# Side-chain preferences of a helical minibinder against a Rhizobiaceae HU protein

A binder for this site had to cover an uneven hydrophobic surface, formed by aliphatic and aromatic side chains from both helices and strands, while accommodating the polar and basic residues around it. The target was an HU family DNA-binding protein from Rhizobiaceae, and the binder was a 77-residue design with two helices.

Target sequence: MSVSKSDIVDQVSKGTGVAKSTVSNIINQAFDQVSSALASGTDVKIHGFGQFTVRDTKERQARNPRNGETVIVPAGRKISFKPSLELKKAV

Starting binder sequence: SEEELARVYKQKRETHVAHIEVAALAAVFSMYLEQAKKAGDKKLQKLIKRLFKLLEAKLIALMKRDDELLEAEGEAQ

A model of the two together, with the target as the first chain:
């Protein structure tokens, strides 16, 4: 199950007393900053949550897991995430 | 097929954007969590920790989606 951005904005606005438009603007600015950092290959560490990293993947041969045929996997980029210890302890 | 491969790449781009969206939300919430701790605001701390767990659940789903798209990419080629 997923939670929409609009649901999150509403919950934060209600919990903080900050206007929804202000919460949304802050989130949009954070998105731009995170997007820029990851696009330039910079890791993004978020205290209390975890770390996002960008890795370049190289072109390689692999087996199609369904039929066993050899395929070419093109070069690309992948975002990975490592949760912080604090997040693992949170309930 | 070319159609299947195009669909897979579109979904991979969408998953990439979704990771960035989660990271942005988490960054904002991390700042508010620190402020809530300084203010002793236990209600806000609880809200933010719950939101962190929802964001983590989203990342787990995205990771599973990446695995599914890798398999679909191999099938489409």
């Amino acid at each position: 199950m997923s939670v929409s951005k609009s649901d999150i904005v509403d919950q934060v606005s209600k919990g903080t007393g900050v206007a929804k438009s202000t919460v949304s603007n802050i989130i949009n600015q954070a998105f731009d900053q995170v997007s820029s950092a990851l696009a330039s290959g910079t890791d993004v560490k978020i205290h209390g949550f975890g770390q996002f990293t960008v890795r370049d993947t190289k072109e390689r041969q692999a087996r199609n897991p369904r039929n066993g045929e050899t395929v070419i996997v093109p070069a690309g980029r992948k975002i990975s995430f490592k949760p912080s210890l604090e997040l693992k302890k949170a309930v | 097929s070319e159609e299947e491969l195009a669909r897979v790449y579109k979904q991979k781009r969408e998953t990439h954007v979704a990771h960035i969206e989660v990271a942005a939300l988490a960054a904002v919430f991390s700042m508010y969590l620190e402020q809530a701790k300084k203010a002793g605001d236990k209600k806000l701390q609880k809200l933010i920790k719950r939101l962190f767990k929802l964001l983590e659940a989203k990342l787990i789903a995205l990771m599973k989606r990446d695995d599914e798209l890798l398999e679909a990419e191999g099938e489409a080629q």

All structures and binding outcomes described here were predicted by computer rather than measured. Each mutant was built on and compared with the template, meaning the best design at that point.

## Helix 2 and its neighbours

The substitution p.Gly74Glu replaced a glycine near the binder's C terminus that only grazed target Val71. Predicted binding was unchanged, and the starting design remained the template. The glutamate found no lasting partner on the target, so its charge apparently went unused.

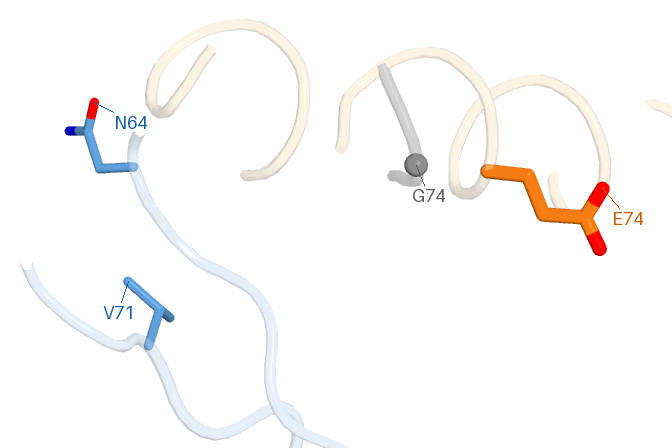
Binder p.Gly74Glu beside target Asn64 and Val71, with the old residue in gray, the new one in orange and target residues in blue. Throughout, dashed lines are the polar contacts of just the one model drawn; the text counts only contacts that most of the models share.

In p.Gly74Ile, the same glycine beside target Val71 became a branched aliphatic residue. Predicted binding was much stronger, and this mutant became the template. The isoleucine lay against target Ala62, Asn64 and Val73, with a backbone hydrogen bond to Asn64. Binder Glu75 also formed a backbone hydrogen bond to target Asn64, and binder Glu4 gained a salt bridge to target Arg66. Since glutamate had brought no benefit, nonpolar packing probably mattered more than simply replacing a flexible glycine.

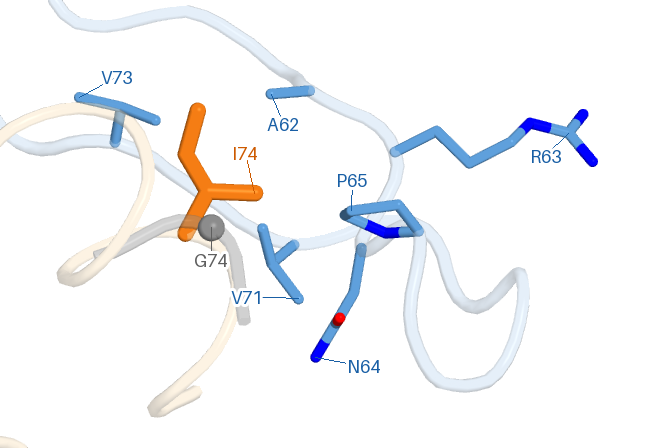
Binder p.Gly74Ile with target Ala62, Asn64, Pro65, Val71 and Val73.

Midway along helix 2, p.Leu54Gln altered a leucine that touched target Val3. The mutant was expected to bind about as well as the template and was not kept. Glutamine preserved the contact, suggesting that it did not require a fully nonpolar side chain.

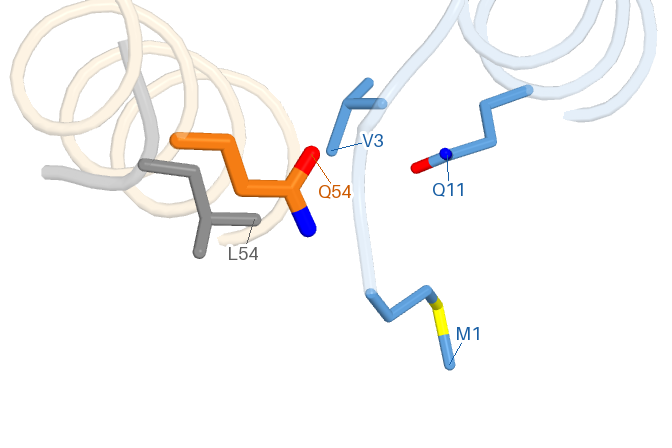
Binder p.Leu54Gln with target Met1, Val3 and Gln11.

The mutant p.His19Met + p.Glu56His changed a helix 1 histidine resting on target Ile79 and a helix 2 glutamate resting on target Leu87. The modelled interface improved, and both substitutions were carried forward. The methionine still met target Ile79, while the new histidine reached target Phe81 as well as Leu87. Binder Val22, Leu44 and Leu47 picked up contacts with target Phe49, Gly15 and Gln11, respectively. Both replacements may have suited their hydrophobic surroundings better, but their contributions could not be separated.

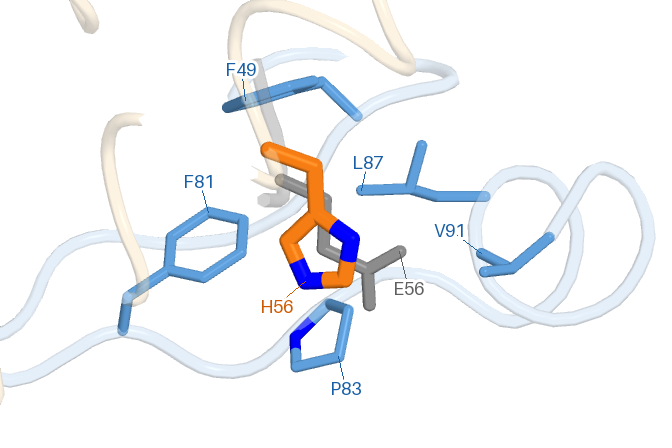
Binder p.Glu56His with target Phe49, Phe81, Pro83, Leu87 and Val91.

## The central face of helix 1 and its periphery

With p.Ala24Phe, an aromatic ring was added to an alanine seated against target Ala30 and Phe31. Predicted binding was much weaker, so the alanine stayed. The ring kept those contacts and reached target Ile27, but binder Val17 lost target Phe31, and binder Ile20 and Ala23 lost target Val34. The extra bulk probably held the neighbouring helical turns away from the surface.

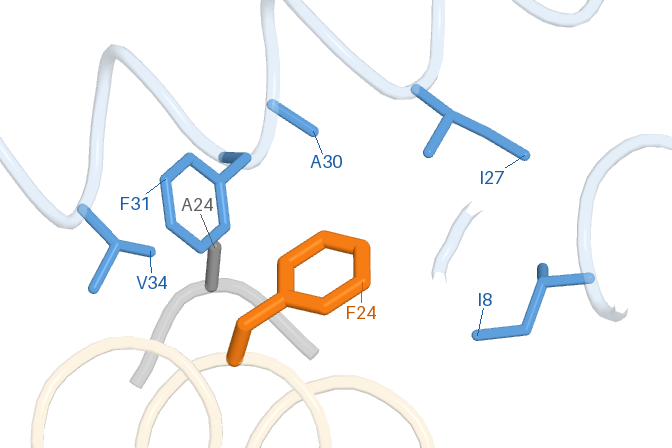
Binder p.Ala24Phe with target Ile27, Ala30, Phe31 and Val34.

In p.Val22Gly + p.Arg50Tyr, the original valine touched target Phe49, whereas the arginine had no persistent partner. The pair was predicted to weaken binding and was set aside. Neither new residue held a contact with the target, and binder His56 exchanged target Phe81 for Val91. Lost packing and glycine's low helix propensity offered a plausible explanation, although an effect of the tyrosine could not be excluded.

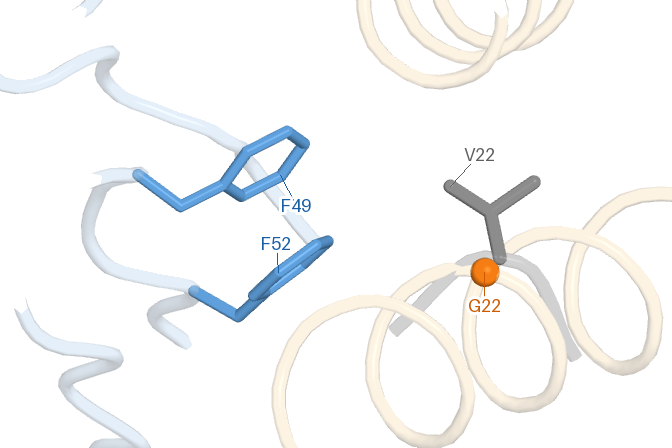
Binder p.Val22Gly with target Phe49 and Phe52.

The substitution p.Ala23Ile enlarged an alanine lying against target Val34 and Phe52. The modelled interface was about as good as before, and the template was retained. Isoleucine added target Ile46 to those contacts, but binder His16, Val22 and Ala26 lost target Ile79, Phe49 and Ile46, respectively. The gain and losses appeared to cancel.

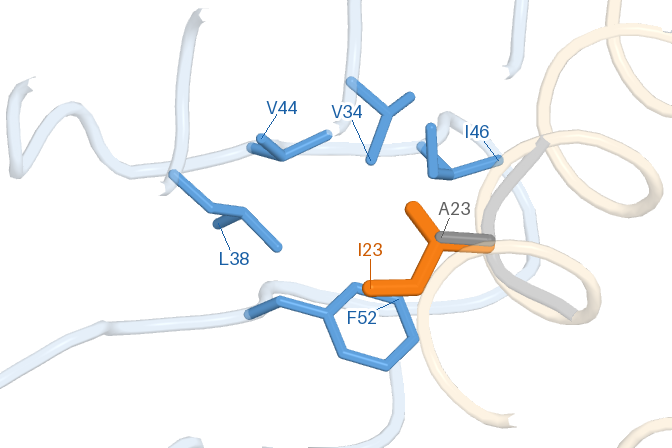
Binder p.Ala23Ile with target Val34, Leu38, Ile46 and Phe52.

The mutant p.Glu4Asp + p.Leu47Trp shortened a glutamate salt-bridged to target Arg66 and enlarged a leucine touching target Gln11. Predicted binding stayed level, and neither substitution was adopted. Aspartate lost the salt bridge, while tryptophan remained against target Gln11. Binder Val28 and Leu44 also parted from target Ile26 and Gly15. These interactions may have contributed little, unless the tryptophan offset their loss.

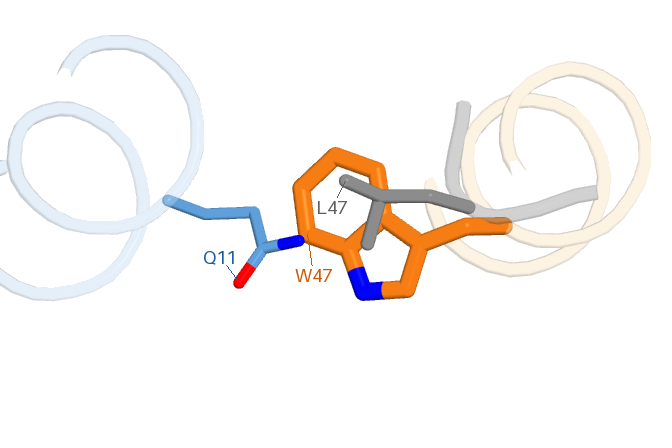
Binder p.Leu47Trp with target Gln11.

Early in helix 1, p.Tyr9Phe removed the hydroxyl from a tyrosine that brushed target Pro74. This made no appreciable difference to predicted binding, and tyrosine was kept. Phenylalanine had no regular contact with the target, consistent with a position at the margin of the interface.

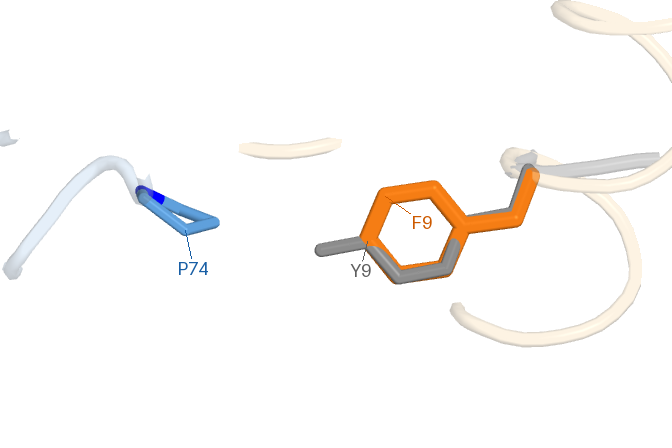
Binder p.Tyr9Phe with target Pro74.

The pair p.Ala24Leu + p.Asp67Asn replaced the alanine facing target Ala30 and Phe31, together with an aspartate salt-bridged to target Lys78. The modelled interface deteriorated sharply, and the mutant was discarded. Leucine touched target Ile8 and Phe31, while asparagine held target Lys78 through a hydrogen bond. Although contacts appeared elsewhere, binder Ala23, Leu25 and Val28 lost target Val34, Ile27 and Ile26, respectively. The resemblance to p.Ala24Phe suggested crowding at position 24, though the missing salt bridge may also have contributed.

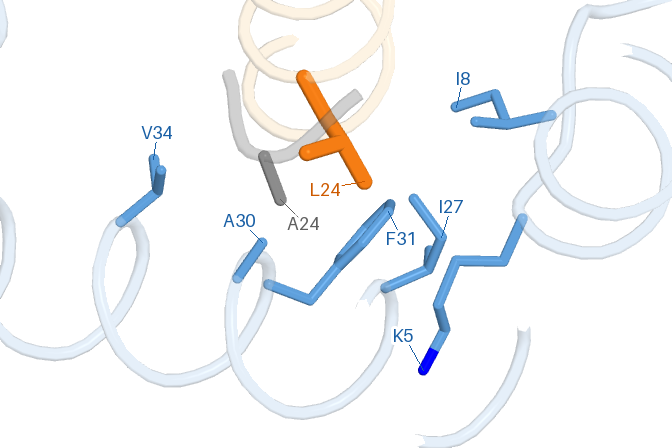
Binder p.Ala24Leu with target Ile8, Ile27, Ala30, Phe31 and Val34.

## Contacts with the target's helices

The substitution p.Lys53Arg exchanged a lysine that leaned on target Ala90 and hydrogen-bonded to its backbone. Predicted binding was neither improved nor reduced, leaving the template as it was. Arginine retained the packing without the hydrogen bond, which implied that this bond was dispensable.

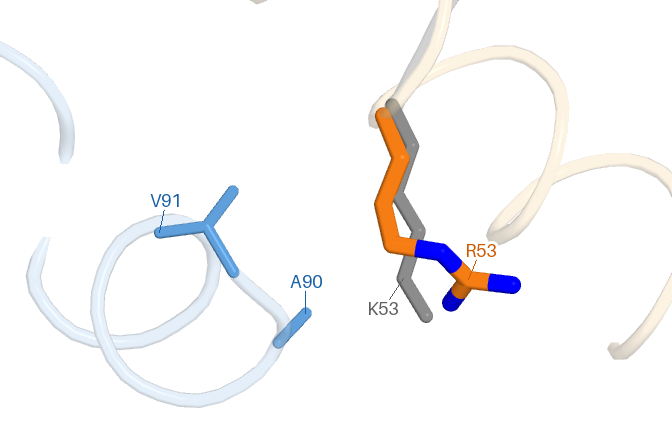
Binder p.Lys53Arg with target Ala90 and Val91.

In p.Glu21Asp, a glutamate lying against target Phe31 was shortened by a methylene group. This mutant was expected to be a weaker binder and was not carried forward. Aspartate still touched the ring, but binder Leu44 and Leu47 lost target Gly15 and Gln11, and binder Ile74 lost its backbone hydrogen bond to target Asn64. The local contacts did not explain the result; aspartate's poorer helix propensity was one possible cause.

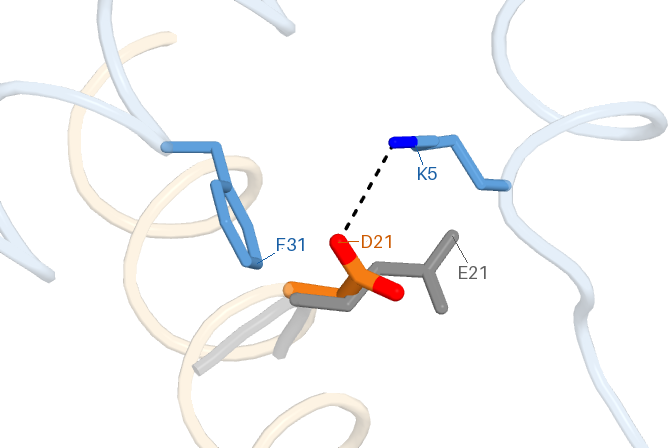
Binder p.Glu21Asp with target Lys5 and Phe31.

Two turns further along helix 1, p.Phe29Leu replaced a ring that contacted target Ile8 and Val12. Predicted binding was improved, and the leucine joined the template. It touched only target Ile8, but binder Leu25, Leu51 and Lys53 gained contacts with target Lys5, Gln11 and Val91, respectively. The smaller side chain probably let both binder helices settle more closely onto the target.

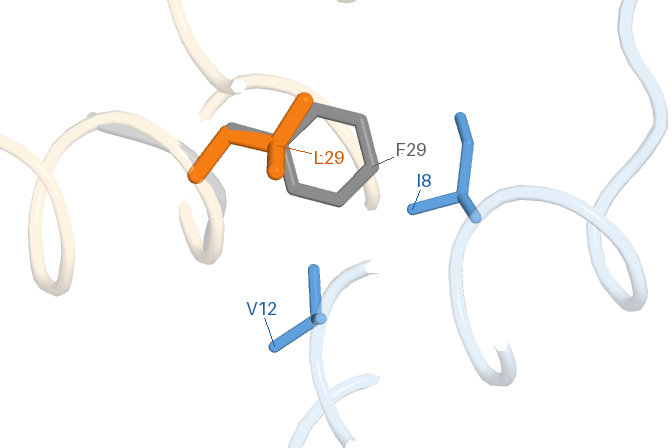
Binder p.Phe29Leu with target Ile8 and Val12.

The substitution p.Tyr32Phe took the hydroxyl from a tyrosine resting on target Val12 and Thr16. Predicted binding was similar, so the template kept its tyrosine. Phenylalanine preserved both contacts, suggesting that the ring supplied the packing. The distant salt bridge between binder Glu75 and target Arg66 disappeared without evident cost.

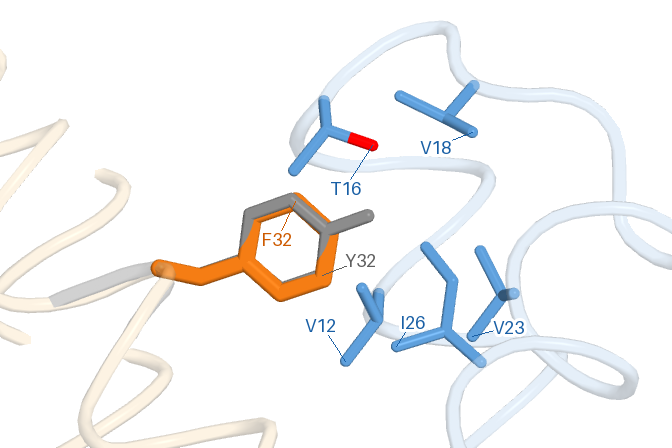
Binder p.Tyr32Phe with target Val12, Thr16, Val18, Val23 and Ile26.

In p.Leu44Arg + p.Leu70Ile, the first leucine had covered target Gly15 and Thr16, while the second had only skimmed target Arg60 and Val73. The modelled interface neither improved nor deteriorated, and both leucines were retained. Arginine made glancing contact with target Gln11 and Gly15, as did isoleucine with target Arg60. Binder Tyr32 gained a contact with target Gly15 and a hydrogen bond to the backbone of target Gln11, possibly compensating for the lost packing.

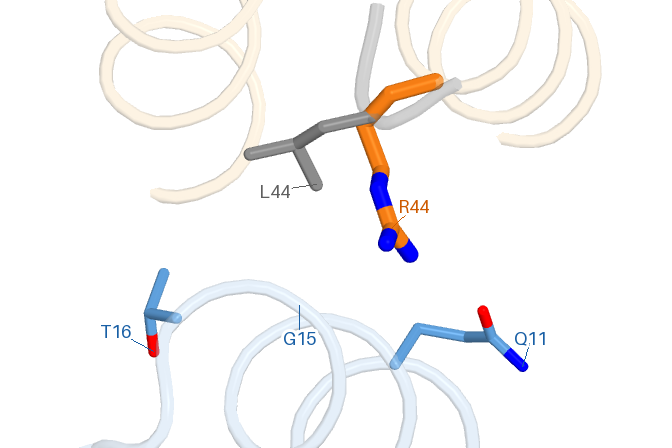
Binder p.Leu44Arg with target Gln11, Gly15 and Thr16.

## Contacts with the target's strands

The substitution p.Ala26Gln put a longer, polar side chain where alanine met target Ile46 and Phe49. It was predicted to weaken binding greatly and was rejected. Glutamine additionally reached target Phe52, but binder Val22 and Leu55 lost target Phe49, and binder Phe52 lost target Gly48. The amide probably crowded this nonpolar patch, with no hydrogen bond to the target to repay its burial.

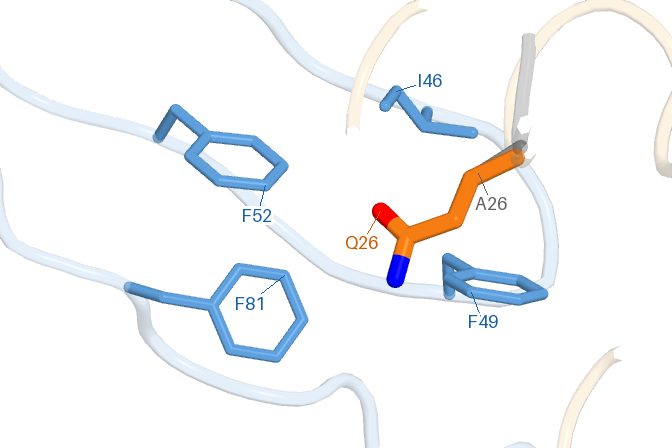
Binder p.Ala26Gln with target Ile46, Phe49, Phe52 and Phe81.

With p.Ile74Leu, the branch point moved in a side chain that contacted target Ala62 and Val73. Predicted binding was essentially unchanged, and isoleucine stayed. Leucine kept target Ala62, lost Val73 and formed a backbone hydrogen bond to target Asn64. Either aliphatic shape therefore seemed to suit this patch.

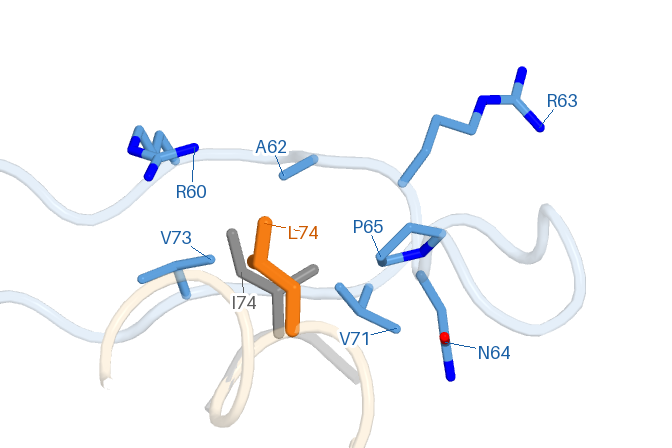
Binder p.Ile74Leu with target Ala62, Asn64, Val71 and Val73.

## The interface as a whole

The best design carried p.His19Met + p.Phe29Leu + p.Glu56His + p.Gly74Ile. It was expected to be a much stronger binder than the starting design, and its interface was predicted with confidence.

Final binder sequence: SEEELARVYKQKRETHVAMIEVAALAAVLSMYLEQAKKAGDKKLQKLIKRLFKLLHAKLIALMKRDDELLEAEIEAQ

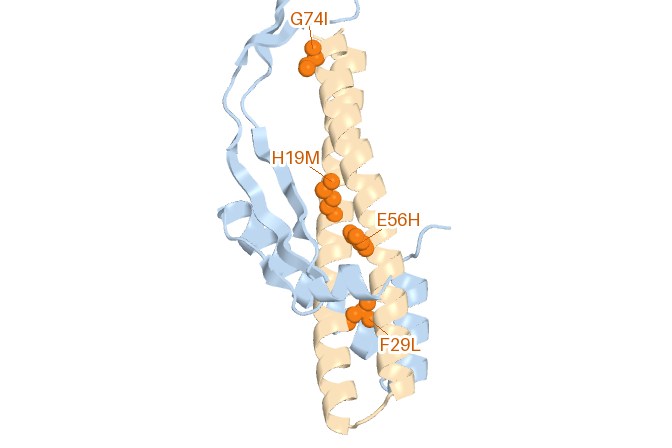
The final complex, with the target in pale blue, the binder in pale orange and side chains that differ from the start as orange spheres.

The predictions favored a closely fitting, largely nonpolar face on helix 1, with binder positions 16 to 29 covering target Ile8, Phe31, Val34, Ile46, Phe49, Phe52 and Ile79. Within that face, they favored alanine at 24 and 26, leucine over phenylalanine at 29, and glutamate over aspartate at 21, while position 23 accepted alanine or isoleucine. Support for valine at 22, and for methionine at 19 with histidine at 56, came only from paired substitutions. On helix 2, binder Phe52, Leu55 and Leu59 extended the hydrophobic surface but were never varied. The largest predicted gain came from an aliphatic side chain at binder position 74, beside target Ala62, where isoleucine and leucine served comparably.

The replacements tried at binder positions 4, 9, 32, 44, 47, 53, 54 and 70, some of them in pairs, left predicted binding about the same. The predictions argued against leaving position 74 without nonpolar packing and, less certainly, against glycine at 22. Above all, they disfavored bulk at 24 and a long polar side chain at 26, where reaching further across the target came at the expense of neighbouring contacts.